Our target is the anti-sigma factor antagonist from Allonocardiopsis opalescens.

Here is its sequence: MYVGVNHGQADAGAVVHLTGEIDISNALEVSTRLVLAANHAAENTIIVDLSGLRFIDSSGVDALDTAARLIRASGGRLTLSRPRPSVRKVLWITGMDKVAPVLPDLPAPREPLEPSTSHGRG

And here is the 93-residue minibinder we start from: NSKKPLKVDEEEFKGIDPEKKKLVKEFLKKFPNSSAKEILLELVKEVKTKRAKKVFKKNIKKLIKVPGNSKEFIKVFLKAVAEVLAVIKEDNQ

The predicted pose of the binder on its target:
Amino acid sequence: MYVGVNHGQADAGAVVHLTGEIDISNALEVSTRLVLAANHAAENTIIVDLSGLRFIDSSGVDALDTAARLIRASGGRLTLSRPRPSVRKVLWITGMDKVAPVLPDLPAPREPLEPSTSHGRG
Amino acid sequence: NSKKPLKVDEEEFKGIDPEKKKLVKEFLKKFPNSSAKEILLELVKEVKTKRAKKVFKKNIKKLIKVPGNSKEFIKVFLKAVAEVLAVIKEDNQ
């Protein structure tokens, strides 16, 4: 069983790259890695890149859910990004996409600049 | 901070009994170039029983209430490692 987890210093915040497979054998490690990454990140906020994740079961989704809820309780946010089709379907079926946002892309490097301009609210 | 090797002064062990302090120091010696975060991720791999998982989760909840780049984090981290290692040792007897 393999889980690769990398912590990149993303320009918009901490990005955690999950690779391989998540199941009951590593779920606790995954949730721990995510909450610790958020705790060390600005605004307690991380983006989880799922592009390298090939498989996730119910235990893995529970790990993501637990991490998202703990991070939120600490005032932060967890965003999921770039799930492969099979993983995206699992996230949708389990309702995980209602617990944390699921985005198709990672944020651009060093992005926030124009604070004075308002382009609407949406 | 989160990437730098863990550096622990003796003062940061204050409040940890001598037996648990020994367990922590022996564990930390295995990871001389690791950050506190990396050490926790190694520790979680040794958490196998339901009891140890419960103790680990409880300590993680305490730890994330402290800013990760603070000196208080190190003190709470050491207490967490001590409690978890003690439970793992008891479970292996």

All the structures and binding changes we discuss are computed predictions, not laboratory observations.

We begin by making F56E in the binder's third helix. Per the model, binding moves downward relative to the baseline, our best design so far. An aromatic ring gives way to a negative charge, but neither version can be placed reliably on the target, so contacts can't tell us why. We keep F56.

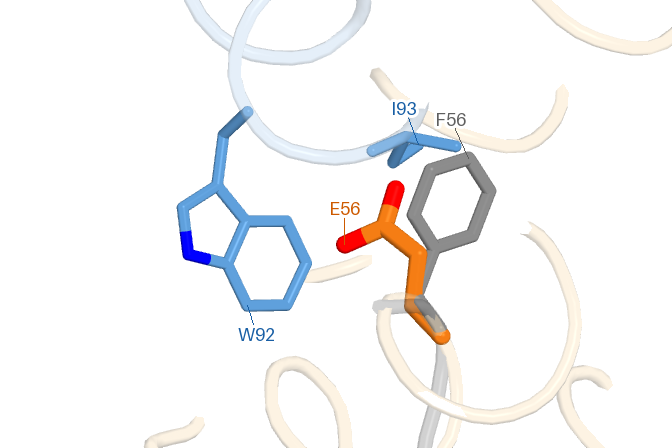
F56E near target W92 and I93, with the old binder laid onto the new pose, the old side chain gray, the new one orange and target residues blue. In every panel, a dashed line is a polar contact in that particular model; the text counts only contacts that most of the models share.

Next comes K3S/V47L/I64Q, and predicted binding worsens. The first two mutations sit in loops, and the third puts a polar amide in place of a hydrophobic side chain on helix 3. We still have no dependable pose to interpret, and the baseline stands.

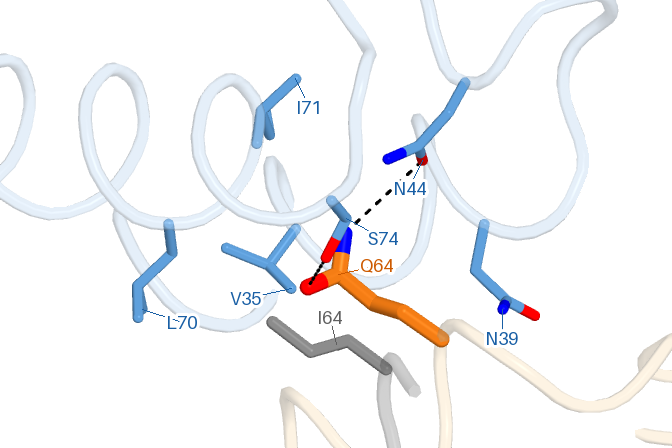
I64Q among target V35, N39, L70 and I71.

As a variant of the baseline, V44Y/L63Y/P67N is a weaker binder in the prediction. It adds bulky tyrosines to helices 2 and 3 and removes a loop proline. The placement remains uncertain, leaving the drop unexplained, and we discard all three.

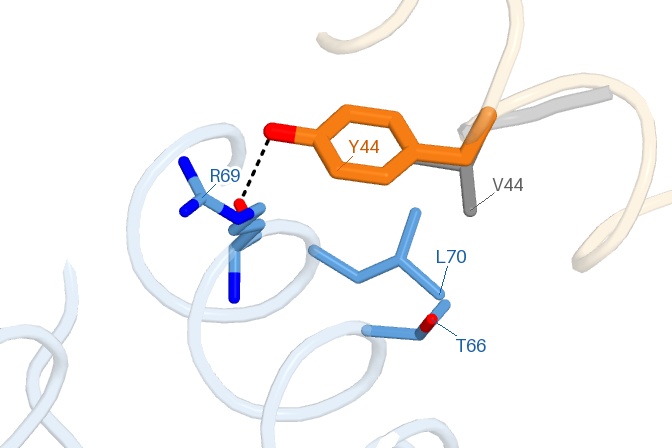
V44Y near target T66, R69 and L70, with the old binder laid onto the new pose.

What happens to modelled binding with K57L? It goes up. The binder now settles into a credible pose, with the new leucine on helix 3 resting against target L28 and T66. Presumably that patch, a leucine and a threonine's methyl group, welcomes a nonpolar neighbor more than a charged one. K57L enters the baseline.

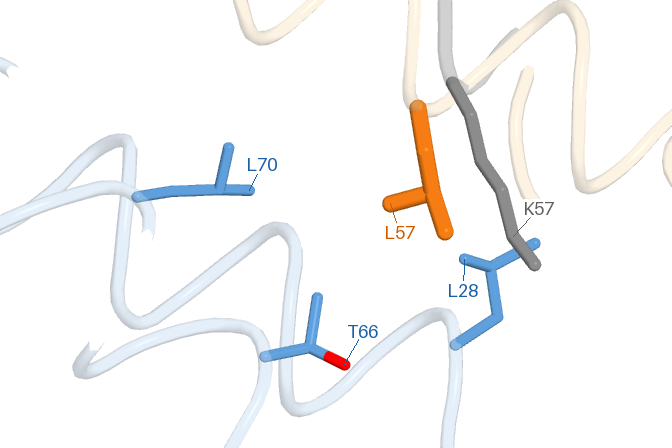
K57L beside target L28, T66 and L70.

After I60L/G68P/F73Y, the model has binding moving sharply upward. On helix 3, I60 touches target V35, while leucine, branching farther from the backbone, reaches T32 as well. In the following loop, G68 only grazes target N39, while proline lies against H40 and may stiffen the chain. Position 73, on helix 4, loses its faint touch on target N39, and binder I64 picks that residue up. We can't divide the credit, and all three carry forward.

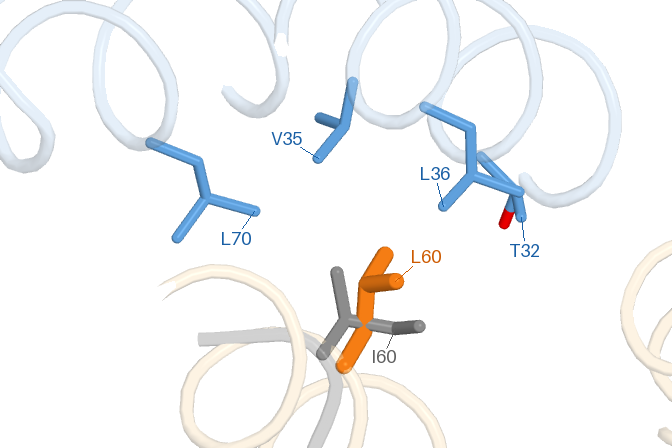
I60L among target T32, V35, L36 and L70.

With L28I/K37A/K62E, computed binding worsens greatly. The binder's own position 28, on helix 1, has no lasting target contact before or after, and neither does position 62 on helix 3. But K37, on helix 2, leans on target L36. Alanine loses that contact and the pose changes, making K37A our natural suspect, though this trial doesn't isolate it.

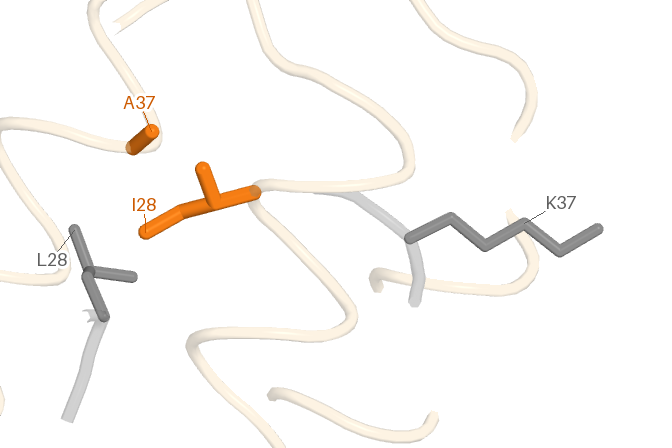
Binder mutations K37A and L28I, with the old binder laid onto the new pose.

The variant S2N/K37A/V44A is expected to be a weaker binder than the baseline. Three sets of contacts disappear: loop residue S2 with target H40, K37 with target L36, and V44, also on helix 2, with target L28 and E29. The binder sits differently, perhaps because two short alanines leave that helix too little to grip with.

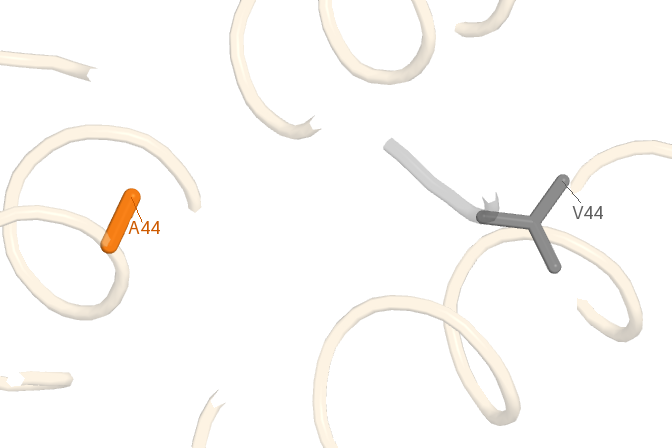
V44A, with the old binder superimposed on the new pose.

What happens to predicted binding with K20Q/K37A/V44A is that it goes down a long way. Position 20, on helix 1, holds no steady contact in either form. The same two alanines give up the same contacts, and the pose shifts again. Those contacts don't explain why this fall is steeper than the previous one. We keep neither set.

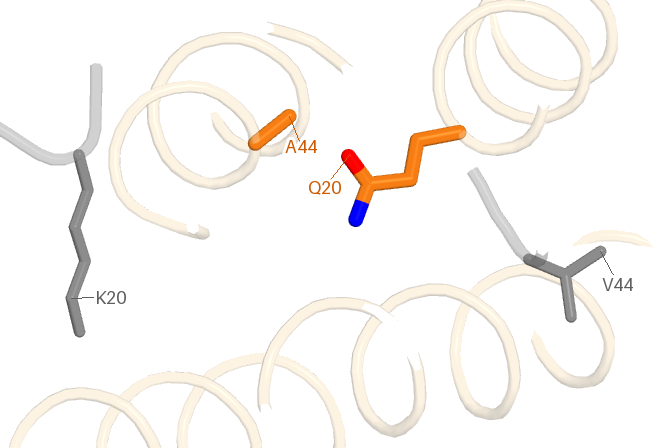
V44A and K20Q, with the old binder laid onto the new pose.

Now take L41G/V44L/I64V. Per the model, binding moves far downward. In the baseline, L41 on helix 2 covers target T32, R33 and L36, V44 meets target L28 and E29, and I64 meets target V35 and N39. Afterward, no trustworthy pose remains. Glycine removes a whole side chain and tends to loosen helices, which could contribute, but any of the three may matter.

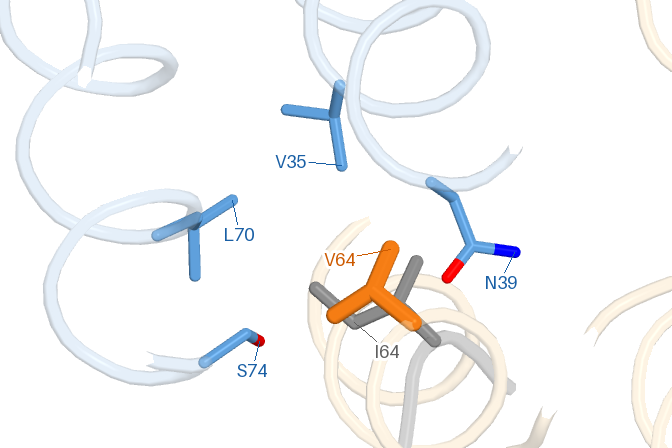
I64V near target V35, N39, L70 and S74.

With K37A alone, modelled binding worsens severely. The contact with target L36 goes and the pose changes, so this mutation is enough by itself to dislodge the predicted arrangement. Remember that lysine has four methylene groups beneath its charge. That stalk probably supplies a nonpolar surface at a distance alanine can't reach. We keep K37.

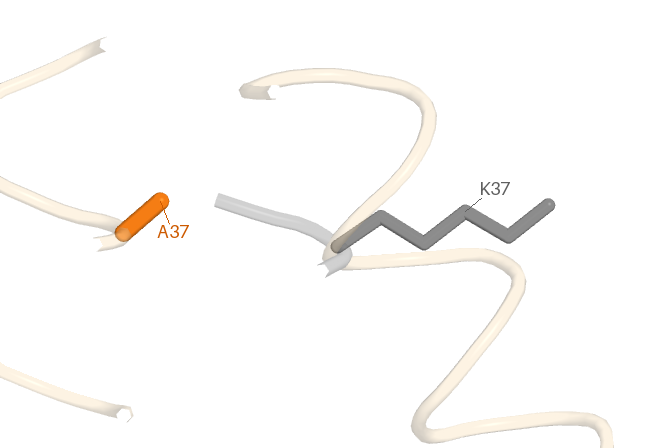
K37A, with the old binder overlaid on the new pose.

As a variant of the baseline, L41M is a weaker predicted binder. Methionine retains leucine's contacts with target T32, R33 and L36, and even adds E29. So touching more residues needn't help, and the contacts alone don't explain the loss. Perhaps the more flexible chain costs more to hold still. Leucine stays.

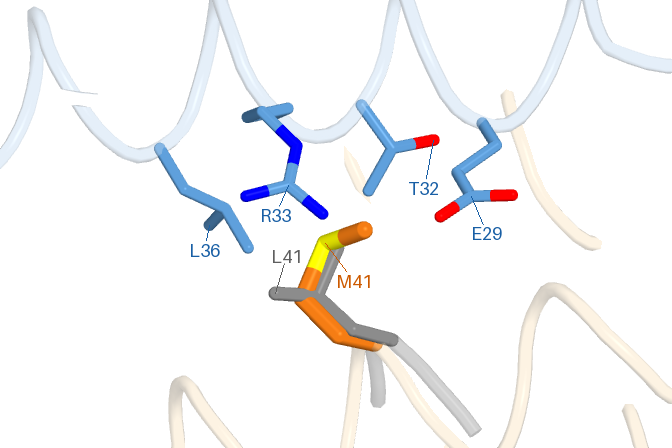
L41M against target E29, T32, R33 and L36.

What happens with D9K/F56L/K61A? Computed binding goes up. Loop position 9 makes no persistent contact either way. F56 touches target L28 and T32, and the smaller leucine keeps only L28. K61, on helix 3, lies against target L70, which alanine merely brushes.

But notice the neighbors. Binder V44 gains target T32, and binder I64 gains target I71 plus a backbone hydrogen bond to N44, although binder L60 lets go of target V35. Trimming two large side chains may allow a closer fit, though we can't separate that from the charge reversal at position 9. This becomes the baseline.

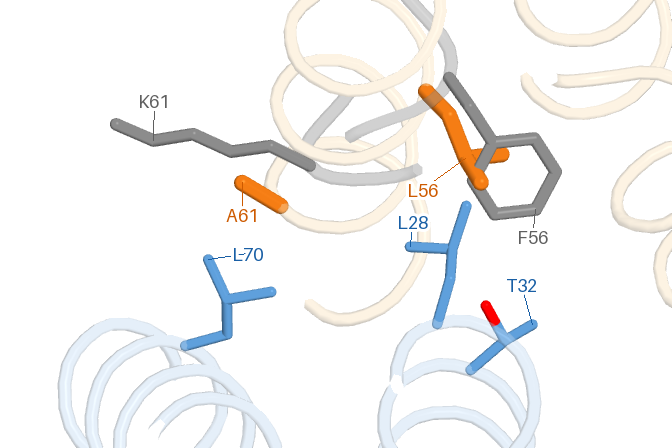
F56L and K61A with target L28, T32 and L70.

After L40F/V47I/I64V, the model has binding moving steeply downward. On helix 2, L40 contacts target L36, whereas phenylalanine meets T32 instead. Position 47 stays on target L28. Valine at 64, just one carbon smaller, keeps target V35 and the backbone hydrogen bond to N39, but loses the packing against N39, I71 and S74 and the bond to N44. That looks costly, though I64V is never tested alone. We drop all three.

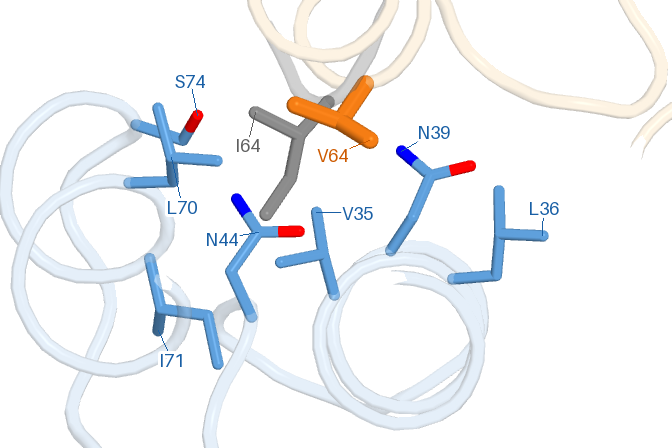
I64V among target V35, N39, N44, I71 and S74.

Predicted binding with K65V worsens sharply. K65, at the end of helix 3, rests on target S74, and with valine the binder has no reliable placement. Valine is short and branches next to the backbone, so it may both miss the contact and unsettle the helix end.

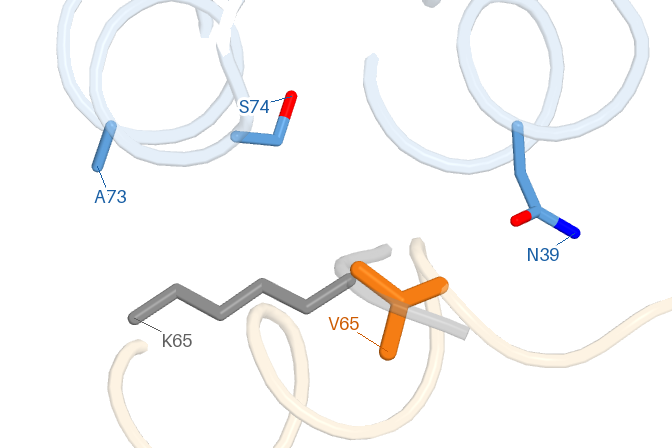
K65V near target N39, A73 and S74.

As a variant of the baseline, K65H is a much weaker binder in the model. Histidine still touches target S74, so that contact alone isn't sufficient. Both replacements lack lysine's flexible reach and dependable positive charge. Either property might matter, but the contacts don't settle it, and we keep K65.

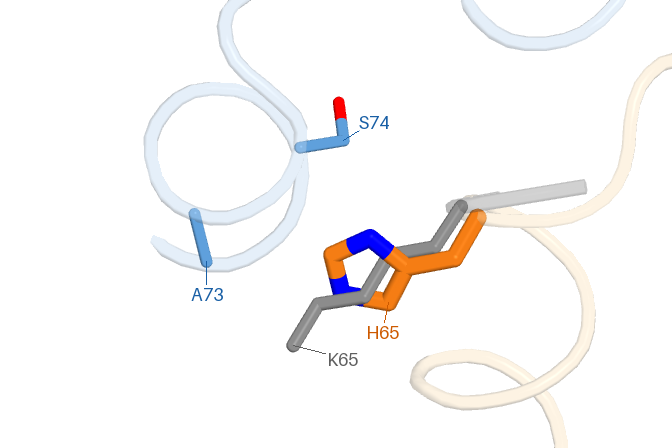
K65H beside target A73 and S74.

What happens to expected binding with V44N/V47F/L56I is that it plunges. All three original side chains gather around target L28, with V44 also touching target E29 and T32. The variant has no convincing pose. A polar amide, a bulky ring and a shifted branch plausibly spoil this hydrophobic cluster, though we can't single one out.

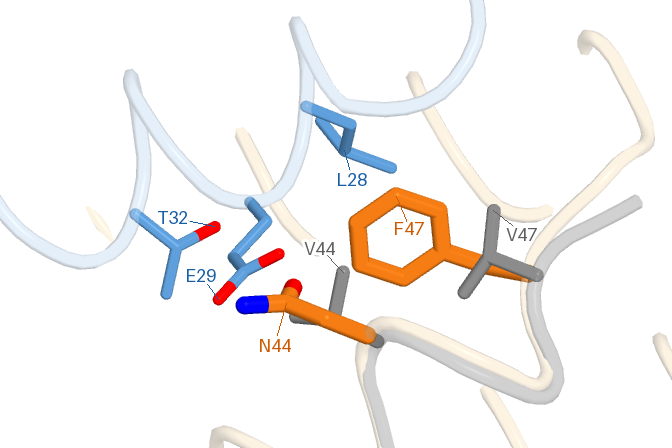
V44N and V47F near target L28, E29 and T32, with the variant laid onto the earlier design's pose.

Our best design, then, carries D9K/F56L/K57L/I60L/K61A/G68P/F73Y. It is predicted to bind far better than the start, through a confidently modelled interface.

Here is its sequence: NSKKPLKVKEEEFKGIDPEKKKLVKEFLKKFPNSSAKEILLELVKEVKTKRAKKVLLKNLAKLIKVPPNSKEYIKVFLKAVAEVLAVIKEDNQ

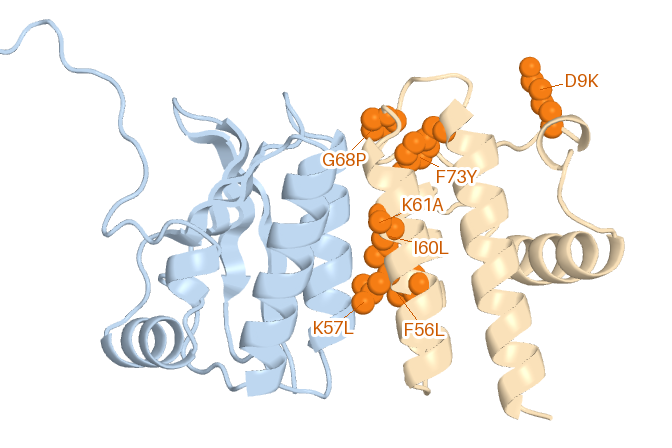
The whole final complex, with the target pale blue, the binder pale orange and side chains that differ from the start as orange spheres.

So what does this target want? The predictions favor medium-sized aliphatic side chains, mostly on binder helices 2 and 3, laid against its helical surface. Binder V44, V47, L56 and L57 surround target L28, joined by binder K53, which also forms a salt bridge with target D62. Binder L40, L41 and L60 cover target T32, R33 and L36, and isoleucine at 64 spans target V35, N39, I71 and S74.

Around that core, they favor lysine at binder position 37, touching target L36 and hydrogen bonding to H7, and at 65, against target S74. Binder S2 and P68 meet target H40. Target N39 gathers hydrogen bonds, backbone ones with binder I64 and V66 and, in the final design, another with Y73.

And the predictions argue against shortening binder K37, putting valine or histidine at 65, methionine at 41 or lysine at 57. With less certainty, because those mutations come in groups, they also discourage shrinking I64 or bringing polar or bulky replacements into the cluster around target L28.